User: Which surface of the Brassica serine/threonine-protein kinase BSK does this minibinder cover?

Target: MDWEWCDCGFALMGSMFYFANAAECYSQFIEGGTMVSPTVYARRSLCHLMNDKPQEALNDAMQAQVISPAWHIASYLQAVALSALGQENEAHAALKDGSMLESKRNAL

Starting binder: SKQATINLIIKIQIMFFVRDAVAEQGLSDKLGQFIAKNMIKMAFGDPTFVEKMKKMSPKEQKAYMKELQEKAKKIGEKEMAEEEDAADDND

Computed backbone of the complex, before any changes:
């Protein structure tokens, strides 16, 4: 199943080369660190999405949510990755979950 | 659905960009929230945003995002100042 990223792949973070290098940097940080923030996994998840690696992106987004269960960005990353994998029902559920979490955060 | 996915990616990228700027510049969380809100508003208010970004080199994209962030910061500083003035009027 081909992932087509061309519509938004260059919107904010640059070329495929940039995303591949950024993903490697985050991997080295994760492997060498004992204090791994959920944002490191979330950033690598986005890099994987931009590199057309949606399964790896989903795995990292799930890990970010394990570390920070109420973090709406982790749910949004899951939604994008699941949609790229063709799992649209699961993507819709993750999107709704992220929207609910964002609404709770804004109300505080 | 494809447009919704693109919009989520843009939102996520802006949130990361602002988080880096807040940490790098030592900005308050409140100012960071205004910056992110204003950058999202600017990006979604420009129907040519994605097309322009796709035509840019990585260096040009970074410069454009820095330009948007600086504009959003100036707006956010005004919003914070106006909020403080309104609070002071309760005396």
């Amino acid at each position: 199943m081909d992932w087509e990223w061309c519509d938004c792949g260059f919107a904010l973070m640059g070329s495929m080369f940039y995303f591949a290098n950024a993903a490697e940097c985050y991997s080295q940080f994760i492997e060498g660190g004992t204090m791994v923030s959920p944002t490191v996994y979330a950033r690598r998840s986005l890099c994987h999405l931009m590199n057309d690696k949606p399964q790896e992106a989903l795995n990292d987004a799930m890990q970010a949510q394990v570390i920070s269960p109420a973090w709406h960005i982790a749910s949004y990353l899951q939604a994008v990755a699941l949609s790229a994998l063709g799992q649209e029902n699961e993507a819709h559920a993750a999107l709704k979950d992220g929207s609910m979490l964002e609404s709770k955060r804004n109300a505080l | 659905s494809k447009q919704a996915t693109i919009n989520l990616i843009i939102k996520i990228q802006i949130m990361f960009f602002v988080r880096d700027a807040v940490a790098e510049q030592g900005l308050s969380d409140k100012l960071g929230q205004f910056i992110a809100k204003n950058m999202i508003k600017m990006a979604f208010g420009d129907p040519t945003f994605v097309e322009k970004m796709k035509k840019m080199s990585p260096k040009e994209q970074k410069a454009y995002m820095k330009e948007l962030q600086e504009k959003a910061k100036k707006i956010g500083e005004k919003e914070m100042a106006e909020e403080e003035d309104a609070a002071d009027d309760n005396d």

Reply: Its first helix lies across a largely hydrophobic helical face that includes the target's L46, I73, Y76, L77 and V80, flanked by the charged R43 and E102. Its third and fourth helices meet the target's loop around F10 and L12. All structures here are computed, and every effect on binding is inferred from them rather than measured.

User: Binder I9 rests on target V80, and binder F16 on target A42, R43, L46 and I73. What happens with I9→P and F16→R together?

Reply: The design scores far below the starting binder, which remains the reference, and has no reliable placement. Proline may disrupt the helix, and arginine may be repelled by target R43, but the two effects cannot be separated.

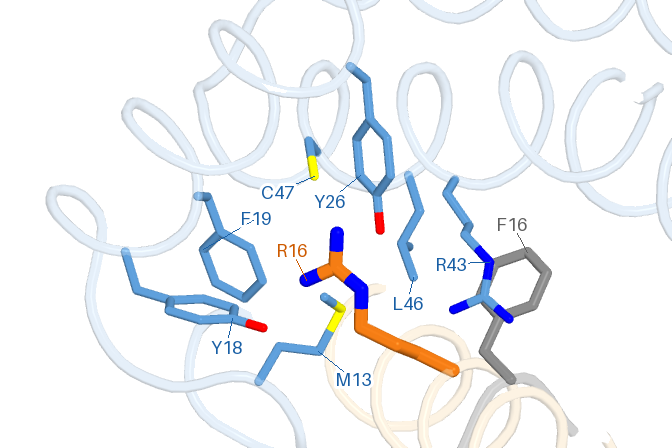
F16→R overlaid on the earlier pose near target R43 and L46, with the old side chain gray, the new one orange and target residues blue. Dashes in these pictures mark polar contacts in a single prediction; the description keeps to bonds found in a majority of the models.

User: What about S1→N with K11→G? Binder S1 has no stable contact, while K11 forms a salt bridge with target E102.

Reply: The pair is predicted to diminish binding sharply, leaving the pose uncertain. Glycine removes the charge and tends to loosen helices, a plausible cause, though neither mutation is tested alone.

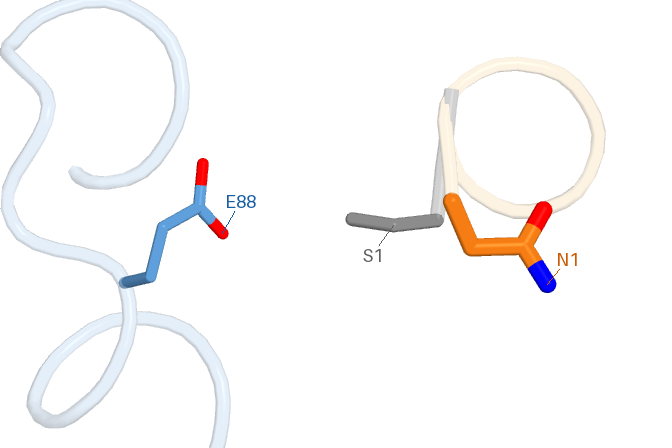
S1→N overlaid on the earlier pose, near target E88.

User: How does F16→L fare, at the binder position touching target A42, R43, L46 and I73?

Reply: It scores above the reference and replaces it. Leucine keeps target A42, R43 and I73, trading L46 for W71. The binder shifts: its M15 gains target Y76 and its Q33 gains N106, while its T5 leaves V80 and its L8 leaves L95. A smaller hydrophobic side chain may let the helix settle more comfortably.

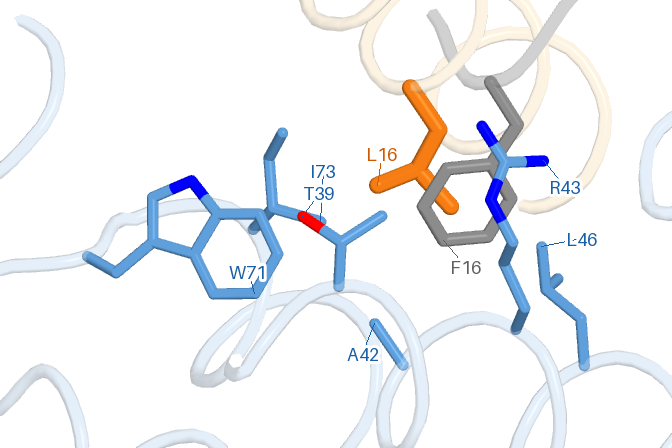
F16→L among target A42, R43, L46, W71 and I73.

User: Binder R19 now hydrogen-bonds to target T39 and lies against W71. What does R19→L do?

Reply: By the model, this design is much less likely to bind, and no dependable pose emerges. Leucine is shorter and cannot form that hydrogen bond, which this particular reference may rely on.

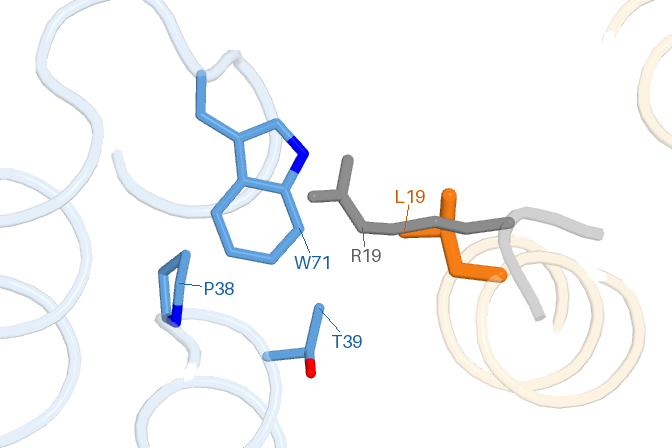
R19→L near target P38, T39 and W71.

User: Suppose R19→L comes with M15→L, changing the binder's contacts with target I73 and Y76 as well as T39 and W71?

Reply: That scores far below the reference, again without a trustworthy pose. R19→L alone does likewise, so this says little about M15→L.

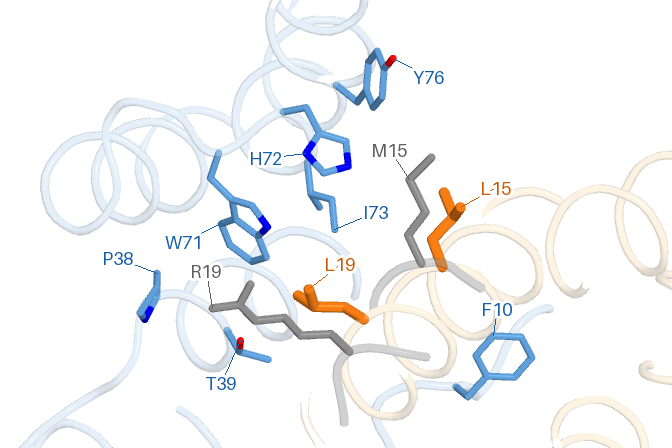
M15→L and R19→L overlaid on the earlier pose, near target T39, W71, I73 and Y76.

User: Binder K62 forms a salt bridge with target D7. And K62→R?

Reply: It scores level with the reference, which stays. Arginine loses the bridge and only grazes target Y18, so that charge pair seems dispensable.

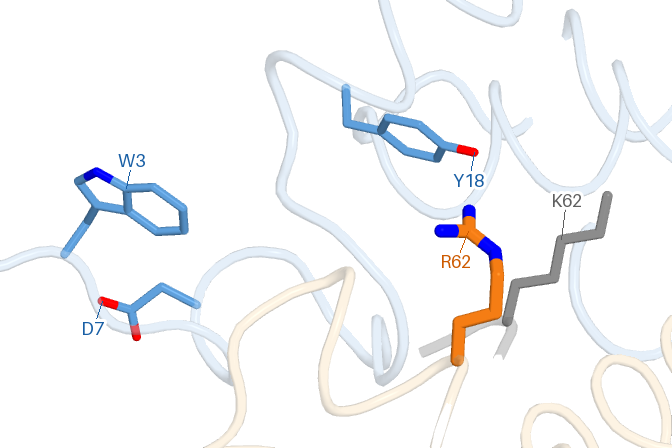
K62→R near target W3, D7 and Y18.

User: What comes of F17→M, where the binder's ring meets target F10?

Reply: Predicted binding hardly changes, so F17 is retained. Methionine also reaches target F10, and binder Q61 picks up target M13. The contact apparently needs no aromatic ring on the binder.

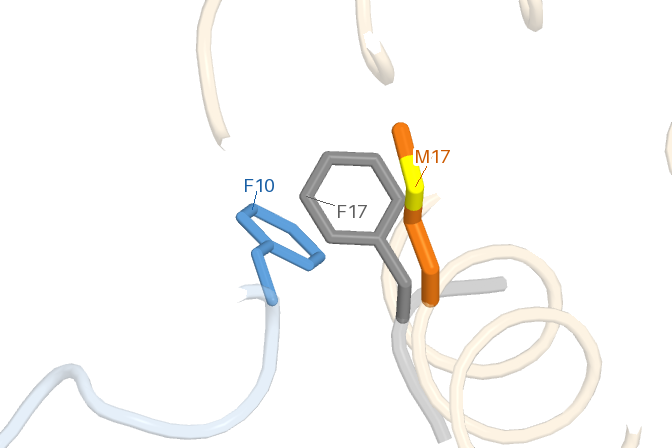
F17→M beside target F10.

User: Binder F49, in the third helix, sits against target L12. How about F49→L?

Reply: This is predicted to diminish binding greatly, and the binder has no convincing placement. The larger ring may be needed to reach target L12 or to support the binder's own fold.

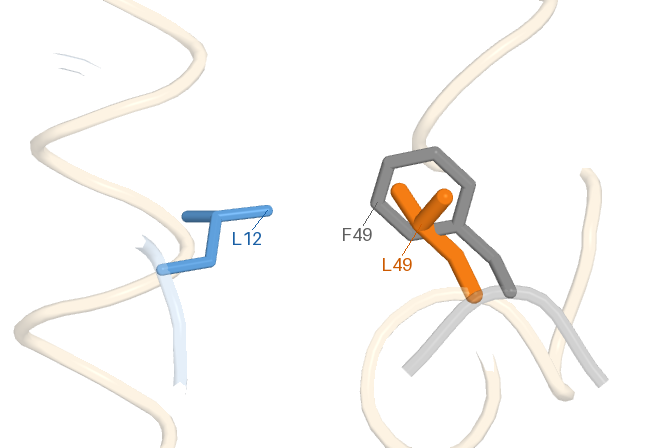
F49→L overlaid on the earlier pose, beside target L12.

User: Binder F44 has no consistent target contact, and K54 touches target M13. What do F44→Q and K54→M do together?

Reply: The design is more likely to bind, by the model, and becomes the reference with both mutations. Binder Q44 stays off the target, while M54 meets target M13 and G14. Binder K11 also gains target Y76, and binder M65 loses F10. An uncharged methionine plausibly suits this nonpolar loop, but neither mutation can be credited alone.

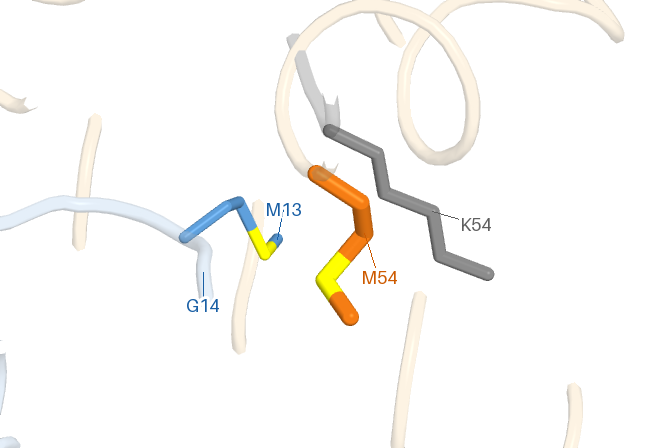
K54→M beside target M13 and G14.

User: Binder M15 now contacts target H72, I73 and Y76. What is the effect of M15→F?

Reply: It scores far below the reference. Phenylalanine keeps target H72 and I73 but exchanges Y76 for E102, and binder Q33 loses target N106. The rigid ring may be too bulky to sit against Y76.

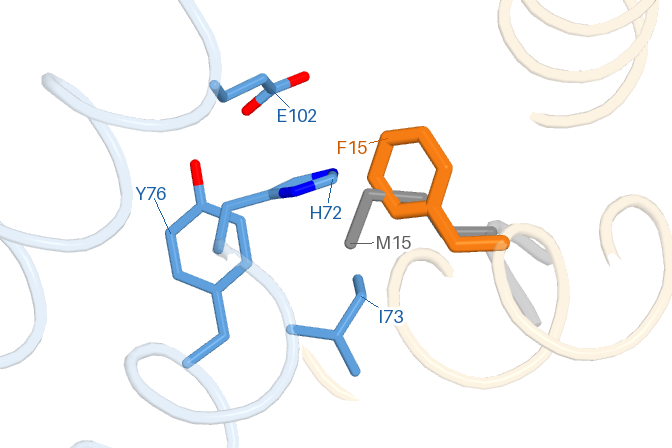
M15→F among target H72, I73, Y76 and E102.

User: And M15→L, facing the same target H72, I73 and Y76?

Reply: This mutation is predicted to boost binding and joins the reference. Leucine gives up target H72 but holds I73 and Y76. A compact, helix-favoring side chain seems to fit here, with fit mattering more than reach.

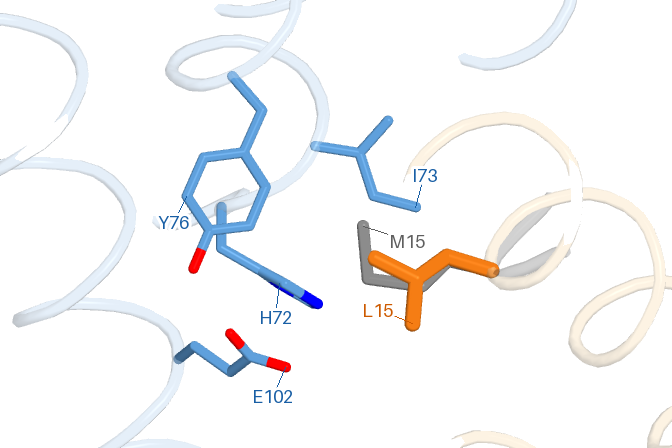
M15→L among target H72, I73, Y76 and E102.

User: Binder L68, in the fourth helix, makes no lasting contact with the target. What does L68→I do?

Reply: The design scores about the same, and the reference stands. Isoleucine also stays clear of the target, although binder Q61 gains target M13. A conservative swap away from the interface probably has little to alter.

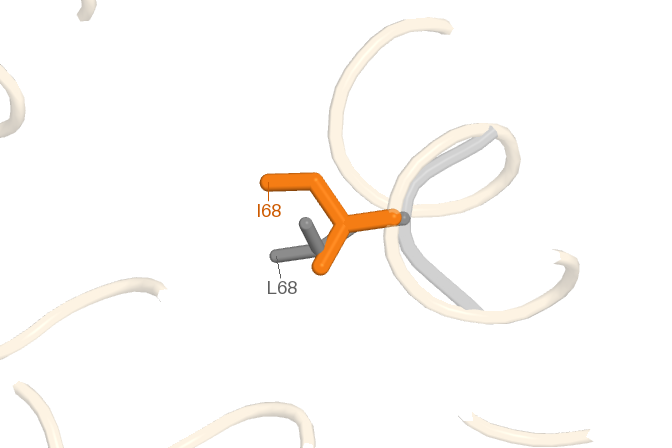
L68→I, with no target residue close enough to draw.

User: How does R19→L fare on the current reference, where binder R19 still bonds to target T39 and touches W71?

Reply: Here the design is about as likely to bind as the reference, by the model, so R19 stays. Leucine merely brushes target T39 and W71. This design differs from the earlier M15→L and R19→L pair only by F44→Q and K54→M, so those may together make the arginine less necessary. A mutation's effect can depend on the rest of the binder.

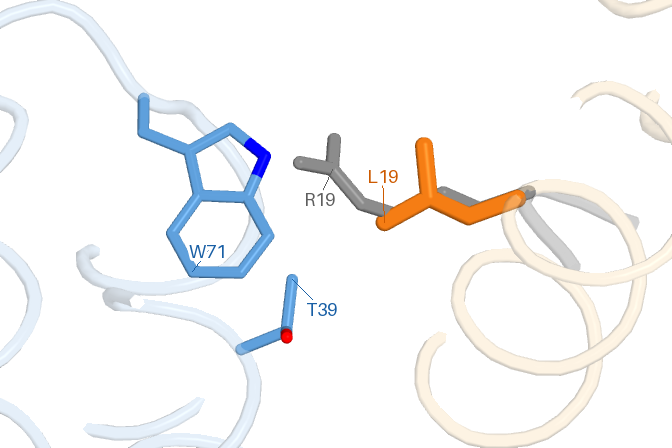
R19→L beside target T39 and W71.

User: What about I40→T, at a position in the binder's second helix with no stable target contact?

Reply: Predicted binding is essentially unchanged, and the mutation is not kept. Threonine makes no steady contact either, while binder I12 gains target L46. The position seems to tolerate a small polar side chain.

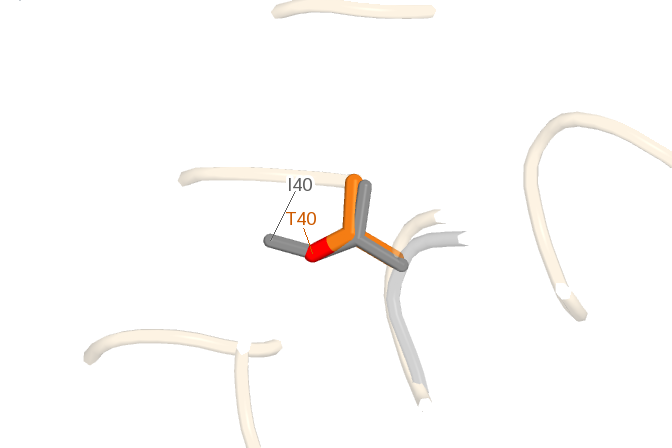
I40→T, with no target residue near enough to show.

User: Binder M53 leans on target L12. How does M53→V compare?

Reply: It scores on a par with the reference, which keeps M53. Valine touches target L12 and M13, and binder Q61 gains target F10. A smaller hydrophobic residue appears sufficient.

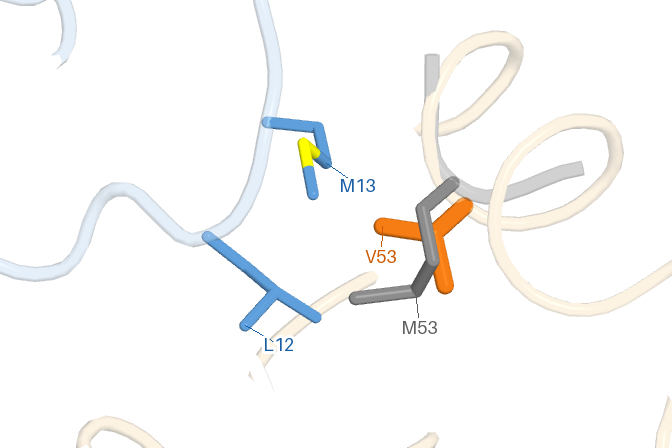
M53→V beside target L12 and M13.

User: Binder Q61 hydrogen-bonds to the backbone of target M13. What happens with Q61→E?

Reply: The design is far less likely to bind, by the model. The binder shifts, and glutamate bonds to the backbone of target G14 instead. Unlike glutamine, it is charged and cannot donate a hydrogen bond, which may suit this nonpolar loop poorly.

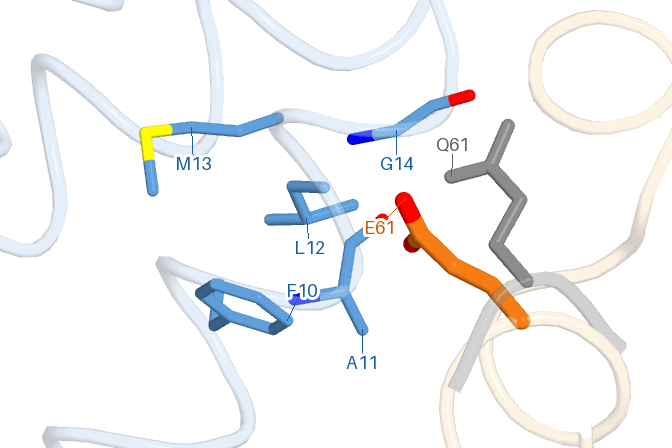
Q61→E beside the target loop from F10 to G14.

User: Which design is best overall?

Reply: The one carrying M15→L, F16→L, F44→Q and K54→M. It scores far above the starting binder, and its predicted interface is confident.

Final binder: SKQATINLIIKIQILLFVRDAVAEQGLSDKLGQFIAKNMIKMAQGDPTFVEKMMKMSPKEQKAYMKELQEKAKKIGEKEMAEEEDAADDND

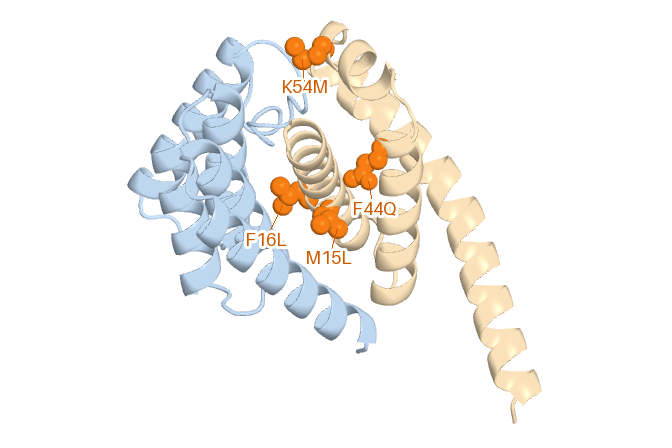
The final complex, with the target pale blue, the binder pale orange and the side chains that differ from the start as orange spheres.

User: What does this target want from a binder?

Reply: The predictions favor a helix with aliphatic side chains along the target's hydrophobic face. Binder L8, I9 and I12 between them cover target Y76, L77 and V80. At binder positions 15 and 16, near target W71, I73 and Y76, leucine is preferred over phenylalanine.

Polar contacts border that patch: binder K11 pairs with target E102, D20 with target R43, and R19 with target T39. The arginine at 19 is the safer choice, although its importance varies with the design.

Along the target's loop from F10 to G14, the predictions favor hydrophobic binder residues at 17, 53 and 54, with some latitude at 17 and 53 and with methionine at 54 tested only alongside Q44. They also favor phenylalanine at 49 and a neutral glutamine at 61 to bond with the target's backbone.

Avoid a bulky ring at binder position 15, leucine at 49 and a negative charge at 61. Proline or glycine within the first helix and arginine at 16 also look risky, though each appears only alongside another mutation.